# Changing a minibinder against a Demequina CAP domain

The target is a CAP domain-containing protein from Demequina, possibly just one domain of it.

Target sequence: MAAGVASLAGCSAPPVAPDQLAQEMFDLANDERVAQGLAPVDWSDCLETKAETRAEPFVEDADLVHDVLVSSCHEGAKAGENLSRSDRPAAEVVEAWMGSAGHRANILDPDFVIGAVACVEADSGPDGEDTGVRACSLLYEGEPTDQ

Starting minibinder: MNDAQKILALLGLKDDDGSPQMTYRSSKPPDKDKDYEVYLMEVYGKDEKDGKEKYVELYVYKDKDGNLSVKILKEEN

A model of the two together, with the target as the first chain:
């Protein structure tokens, strides 16, 4: 077996860091909004912290399951969530969301004004290696209500 | 089953992508004189009987024991 078969160029690029993937997914979701004539939502550090918590159950559990979501950053606001668990690039994840009625409805909802994405490493290998799988949550909230 | 899965079951819906996708609207604060929570929700899923995409707008009521009930406001295919 020639040593060159396992050449230096034979590896895929390292997996994209979770924070970078999250930012790419956020930007691409906003691009979809702008393409439809909507304002992009503003990034929210408050929602980012919540999105990390929402994604963490799927680090070891491949069965994505939504739980009830209530706004916590904008009091009384509408809230929405898209989940993913994938090793694919941000563009493929967002494209898949846009092909799903419920996921697309969240991204294109004109009521949302802030958002964030958080991703965490998932499906670690037997020795703790990064497999490239990311569990991500995209969160949105609308304007606070005047109650 | 978590509350979102229970709501889908009450509506006869499923998501064959392996996860239901839901939007949640802010609910009014619970009435302090009542022993329950109220959520206004928008739910997208597939009808278990015919597999068609369905949209439902509903109130969800949750009592102090965690029991859920729903009042459908609007349905669309």
């Amino acid at each position: 077996m020639a040593a060159g078969v396992a050449s230096l160029a034979g590896c895929s690029a390292p997996p994209v860091a979770p924070d970078q993937l999250a930012q790419e997914m956020f930007d691409l979701a906003n691009d979809e909004r702008v393409a439809q004539g909507l304002a992009p939502v503003d990034w929210s550090d408050c929602l980012e912290t919540k999105a990390e918590t929402r994604a963490e159950p799927f680090v070891e559990d491949a069965d994505l399951v939504h739980d009830v979501l209530v706004s916590s950053c904008h009091e009384g606001a509408k809230a929405g969530e898209n989940l993913s668990r994938s090793d694919r690039p941000a563009a493929e994840v967002v494209e898949a969301w846009m092909g799903s009625a419920g996921h697309r409805a969240n991204i294109l909802d004109p009521d949302f004004v802030i958002g964030a994405v958080a991703c965490v490493e998932a499906d670690s290998g037997p020795d703790g290696e990064d497999t490239g799988v990311r569990a991500c949550s995209l969160l949105y909230e609308g304007e606070p209500t005047d109650q | 089953m978590n509350d979102a899965q229970k709501i889908l079951a009450l509506l006869g819906l499923k998501d064959d992508d392996g996860s239901p996708q839901m939007t949640y609207r802010s609910s009014k604060p619970p009435d302090k004189d009542k022993d329950y929570e109220v959520y206004l929700m928008e739910v997208y899923g597939k009808d278990e009987k015919d597999g068609k995409e369905k949209y439902v707008e509903l109130y969800v009521y949750k009592d102090k024991d965690g029991n859920l009930s729903v009042k459908i406001l609007k349905e669309e295919n």

Every structure and every effect on binding described here is computed, not measured.

1. R25M changes the binder's Arg25, a strand residue that only grazes the target's Ala77, Lys78 and Ala79. Predicted binding is about the same, so the starting design remains the reference. The binder shifts, with Met25 lying against the target's His66 and making a backbone hydrogen bond with its Glu81, for no net gain.

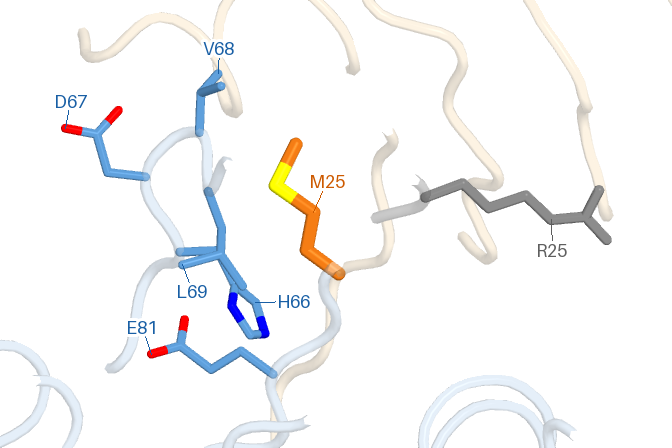
R25M near target His66 and Glu81, with the old binder laid onto the new pose, the old side chain in gray, the new one in orange and target residues in blue. In every panel, a dashed line is a polar contact in that particular model; only those that persist from model to model count as bonds in the text.

2. Y44L replaces Tyr44, which reaches from the binder's second strand to a target helix at Ala101, Gly102 and Ala105. The variant is predicted to bind more weakly and is dropped. It has no reliable pose, which suggests that this version of the binder leans on the ring's broad contact with the helix.

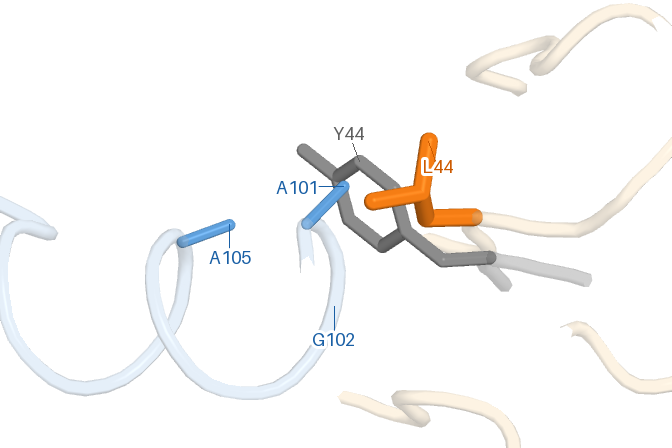
Y44L beside target Ala101, Gly102 and Ala105.

3. Y24F, Y44L and K71E come together. Binder Tyr24 shares a backbone hydrogen bond with target Ala79, Tyr44 rests on the target helix, and Lys71 has no lasting contact. Weaker binding is predicted, and the reference stands. Phe24 keeps the backbone bond and adds packing along target His66 to Leu69, while binder Thr23 gains a hydrogen bond to target Asn106. Leu44 reaches the target's Ala101 and Gly102 but not Ala105, and Glu71 stays out of contact. The smaller footprint on the helix may matter, but the changes cannot be separated.

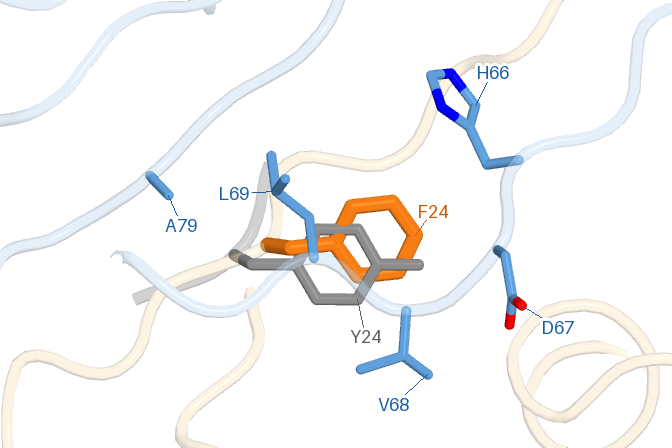
Y24F with target His66 to Leu69 and Ala79.

4. E42D shortens the binder's Glu42, which forms a salt bridge with target Lys78 and sits near the like charge of target Asp109. The prediction is essentially unchanged, and Glu42 stays. Asp42 makes no steady contact, so losing an attraction and a repulsion together may roughly cancel out.

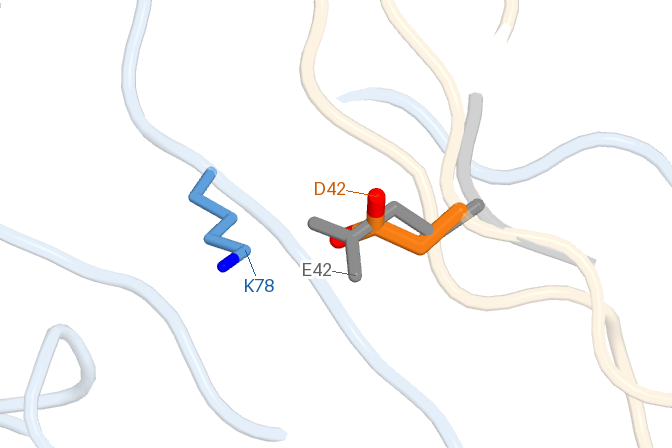
E42D beside target Lys78.

5. T23S removes a methyl group from binder Thr23, which lies against target Asn106. This variant is predicted to bind about as tightly as the reference and is not kept. In a shifted pose, Ser23 meets target Lys78, binder Gln21 takes over at Asn106, and binder Asp3 and Met22 reach target Val68. One set of contacts seems to substitute for another.

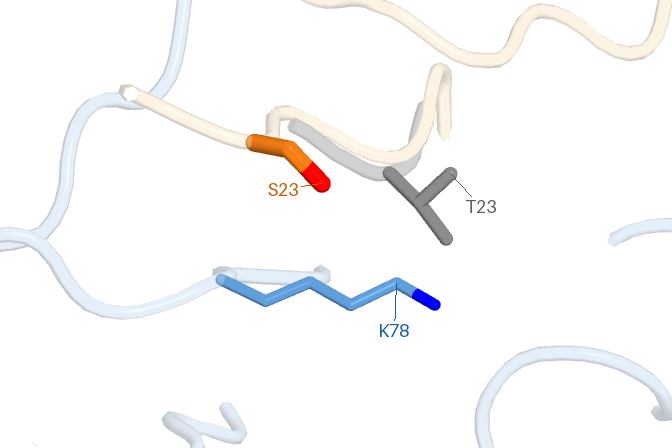
T23S near target Lys78, with the old binder laid onto the new pose.

6. The next variant combines D3H, G18R and Y24I. Binder Asp3 brushes target Asp67 and Val68, Gly18 brushes target Leu64, and Tyr24 pairs its backbone with target Ala79. Predicted binding is far weaker, and all three are discarded. No dependable pose emerges. Losing a flexible loop glycine or an aromatic ring could each be costly, but neither is tested alone here.

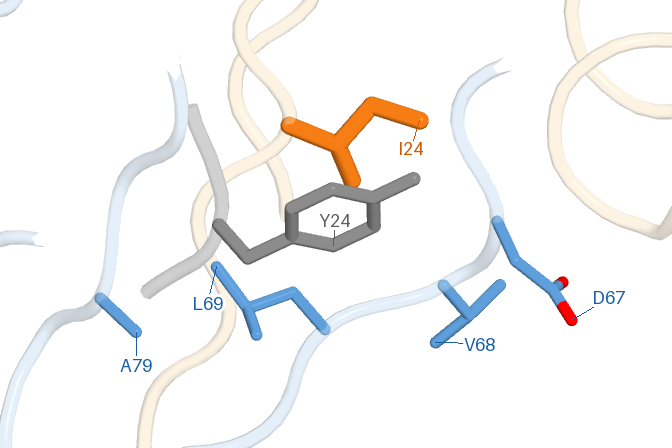
Y24I near target Val68, Leu69 and Ala79, with the variant laid onto the reference pose.

7. R25K, Y39F and E42D alter the binder's light touch on target Ala77 to Ala79, its ring against target Val70, and its salt bridge to target Lys78, respectively. The trio is predicted to bind more weakly and is set aside. The model cannot place it with confidence. Since E42D was neutral alone, the cost probably comes from the other two or from the combination.

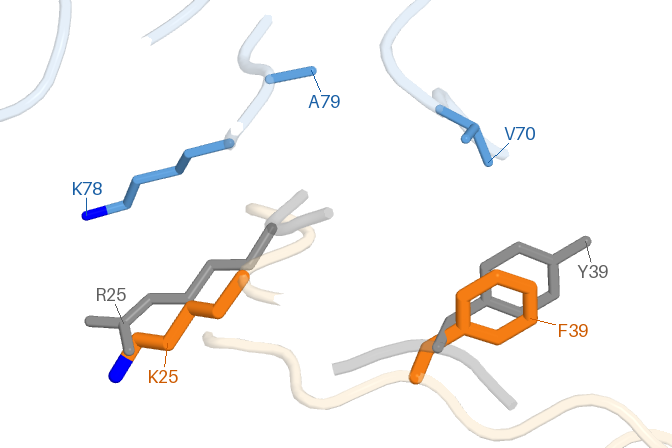
R25K and Y39F with target Val70, Lys78 and Ala79.

8. Y24F, S26R and S27M change the end of the binder's first strand and the loop after it. Tyr24 has its backbone bond to target Ala79, Ser26 hydrogen-bonds to the backbone of target Gly76 and touches Ala77, and Ser27 has no steady partner. The variant is predicted to bind more tightly and becomes the reference. Phe24 keeps the backbone bond and settles against target Val68 and Leu69, Arg26 lies on target Val70, and Met27 just reaches target Gln147. Binder Gly18 and Lys28 gain hydrogen bonds to the backbones of target Leu64 and Asp146, respectively, though binder Asp17 nears the like charge of target Asp63. Better coverage of the nonpolar Val68 to Val70 stretch plausibly helps, but no single change can take the credit.

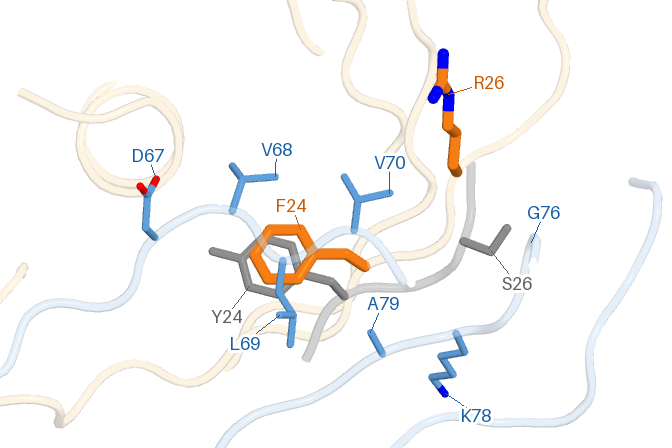
Y24F and S26R with target Val68 to Val70, Gly76 and Ala79.

9. K28Y replaces the binder's loop residue Lys28, which bonds to the backbone of target Asp146 and rests on Gln147. The model predicts weaker binding, so the lysine stays. Tyr28 finds no stable partner, and the binder also loses Gly18's bond to target Leu64 and Met22's packing on target His66, although its Pro20 now meets His66. A ring apparently cannot stand in for the long, charged side chain.

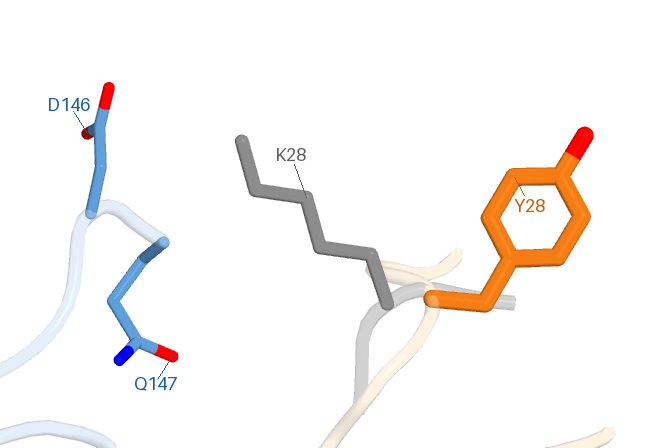
K28Y near target Asp146 and Gln147.

10. Y44L is applied to the current reference, where binder Tyr44 still covers target Ala101, Gly102 and Ala105. Tighter binding is predicted, making this the new reference. Leu44 touches only Ala101. Binder Gln21 trades its hydrogen bonds to target His66 and His103 for contacts with Ala105 and Asn106, binder Gly18 gains a bond to His66, and Asp17's repulsion from target Asp63 disappears. With the strand region changed in variant 8, the binder may be able to use the room left by a smaller residue. The same change did poorly in variants 2 and 3, so its value depends on the rest of the sequence.

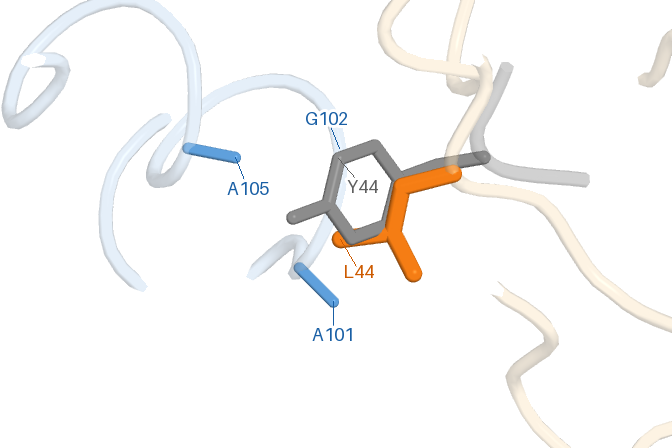
Y44L with target Ala101, Gly102 and Ala105.

11. K28G removes the side chain of binder Lys28, which now only skims target Asp146 and Gln147. The variant is predicted to bind much more weakly and is rejected. Gly28 has no steady contact, and binder Tyr39 slips off target Val68. So light a contact hardly explains the size of the drop; glycine may also loosen the loop.

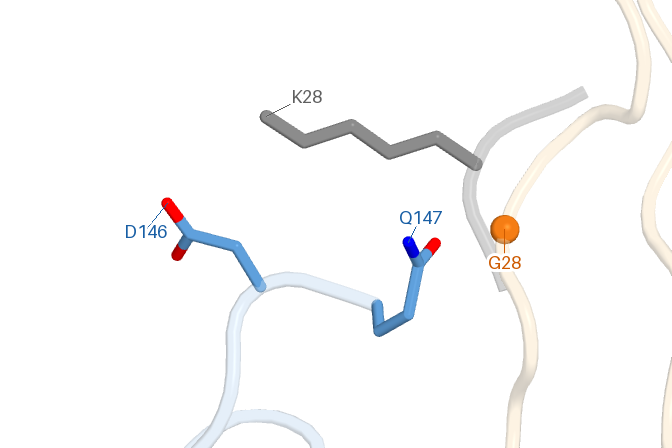
K28G near target Asp146 and Gln147.

12. D17E, R25Q and E42P are made at once. Binder Asp17 grazes target Ala62, Leu64 and His103, Arg25 lies against target Lys78, and Glu42 forms a salt bridge with that lysine, close to the target's acidic Asp109 and Asp111. Predicted binding falls sharply, and the reference holds. There is no trustworthy pose. Proline lacks the backbone NH used in strand pairing, making it a suspect, though the other changes could contribute.

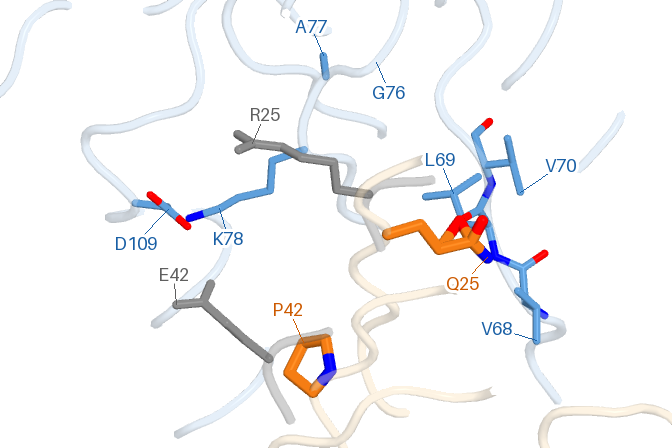
R25Q and E42P with target Gly76 to Lys78 and Asp109.

13. F24K puts a charged side chain in place of binder Phe24, which sits on target Val68 and Leu69 and pairs its backbone with Ala79. Far weaker binding is predicted, so Phe24 is retained. The variant has no settled pose, probably because lysine is a poor match for this nonpolar patch.

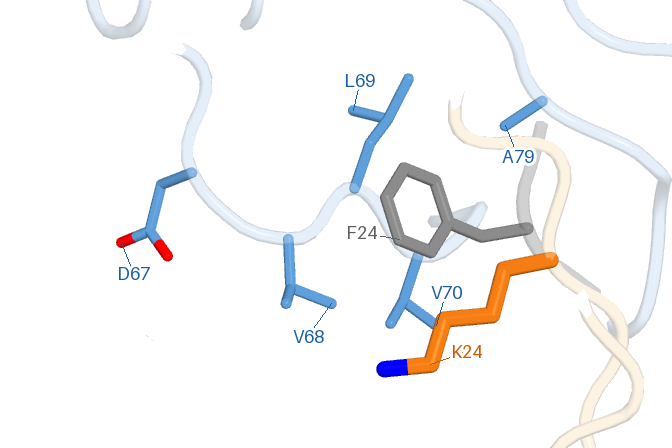
F24K with target Val68, Leu69 and Ala79.

14. D17F swaps the binder's loop residue Asp17, in faint contact with target Ala62, Leu64 and His103, for an aromatic ring. This variant is predicted to bind much more weakly and goes no further. Phe17 only brushes Leu64 and His103, and the contacts do not explain the loss.

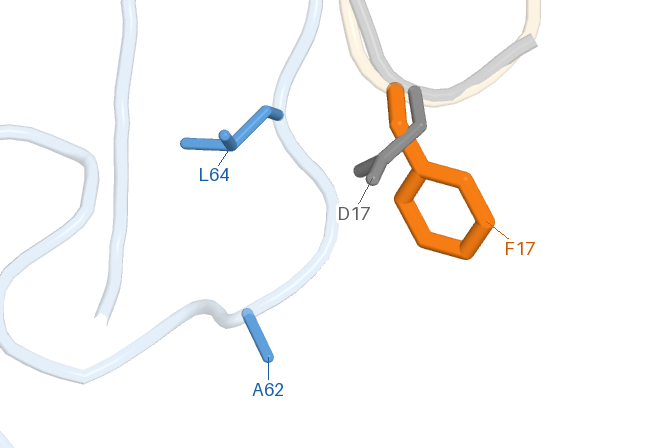
D17F near target Ala62 and Leu64.

15. Q21G strips the side chain from binder Gln21, which lies against target Gly102, Ala105 and Asn106 and hydrogen-bonds to the last of these. The variant is predicted to bind more tightly and takes over as the reference. Gly21 makes only glancing contact with Gly102 and Asn106, while binder Leu44 now reaches Gly102 too. Less bulk may let the binder sit more comfortably against the helix, outweighing the lost bond.

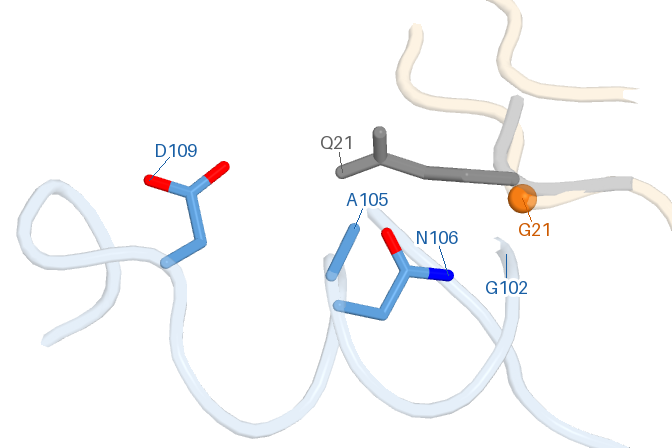
Q21G with target Gly102, Ala105 and Asn106.

16. S19N enlarges binder Ser19, a loop residue that skims target Ser100, Gly102 and His103. Predicted binding is far weaker, and the serine stays. Asn19 hydrogen-bonds to target His66, His103 and the backbone of Leu83, but neighboring Gly18 loses its backbone bonds to target Leu64, His66 and His103. The new bonds seem a poor exchange for those that held the loop.

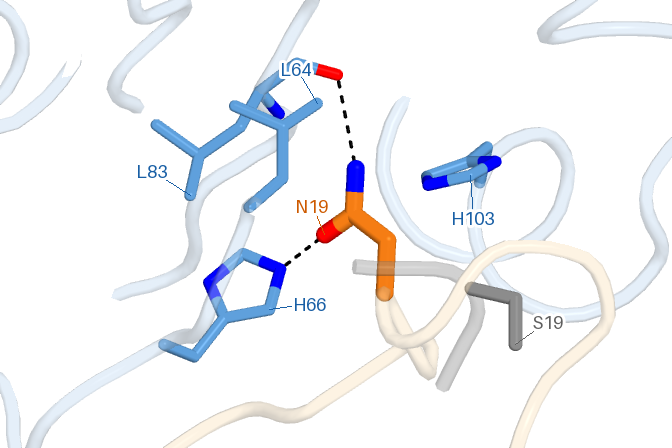
S19N with target Leu64, His66, Leu83 and His103.

17. D17L makes binder Asp17 nonpolar, at a position that now lightly touches target Ala62 and Leu64. The model predicts much weaker binding, leaving the reference in place. Leu17 merely grazes Leu64. As with phenylalanine, the contacts offer no explanation; aspartate may help shape the binder's own loop.

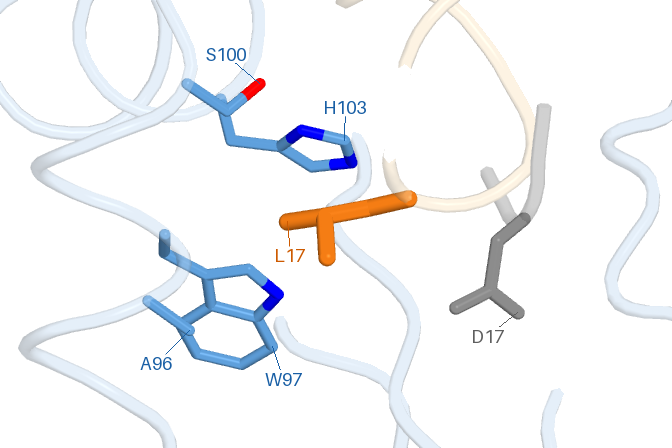
D17L near target Trp97, Ser100 and His103, with the old binder laid onto the new pose.

18. F24L exchanges the binder's ring on target Val68 and Leu69 for a branched side chain. The variant is predicted to bind far more weakly and is not adopted. Leu24 keeps the backbone bond to target Ala79 but touches Val68 and Val70, missing Leu69. Binder Tyr39 loses Val68, and new contacts from binder Asp3 to Val68 and Thr23 to target Phe112 do not compensate. Being nonpolar appears insufficient here, and the ring's size and shape probably matter.

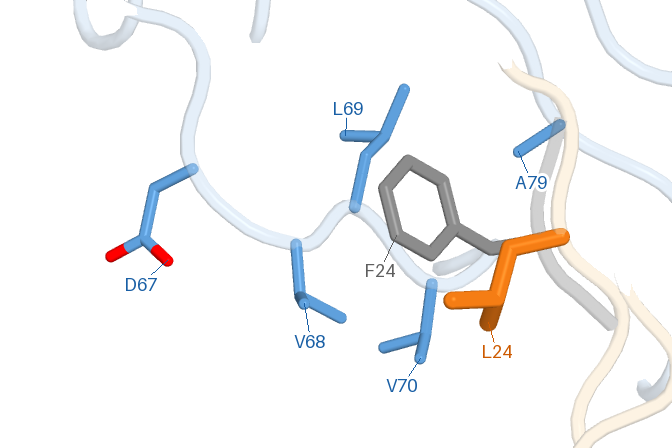
F24L with target Val68 to Val70 and Ala79.

The best design is variant 15, carrying Q21G, Y24F, S26R, S27M and Y44L. It has a confidently modelled interface and is predicted to bind far more tightly than the starting design.

Final minibinder: MNDAQKILALLGLKDDDGSPGMTFRRMKPPDKDKDYEVYLMEVLGKDEKDGKEKYVELYVYKDKDGNLSVKILKEEN

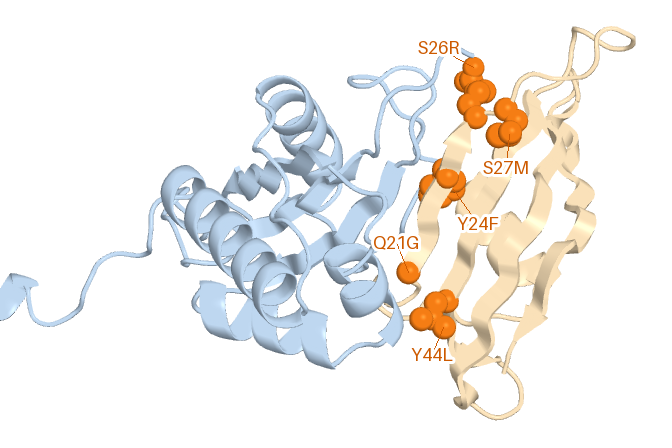
The final complex, with the target in pale blue, the binder in pale orange and the changed side chains as orange spheres.

For this target, the predictions favor a binder strand that pairs with target Ala79 and covers the nonpolar Val68 to Val70 stretch. An aromatic ring suits binder position 24, where leucine and lysine do badly. Binder Tyr39 and Arg26 complete that cover, though neither is tested alone.

The target's loop from Leu64 to Asp67 is held largely by hydrogen bonds from binder Asn2 and the backbones of Gly18 and Pro20. The predictions favor keeping binder Asp17, Gly18 and Ser19, avoiding large nonpolar residues at 17 and an asparagine at 19 that displaces backbone bonds. They also favor the binder's Lys28 over tyrosine or glycine.

Against the target helix from Ala101 to Asn106, they favor less bulk: glycine at binder position 21 and leucine at 44, the latter only once the changes at 24, 26 and 27 are in place. The salt bridge from binder Glu42 to target Lys78 appears dispensable in the starting design, but proline at 42 is best treated with caution.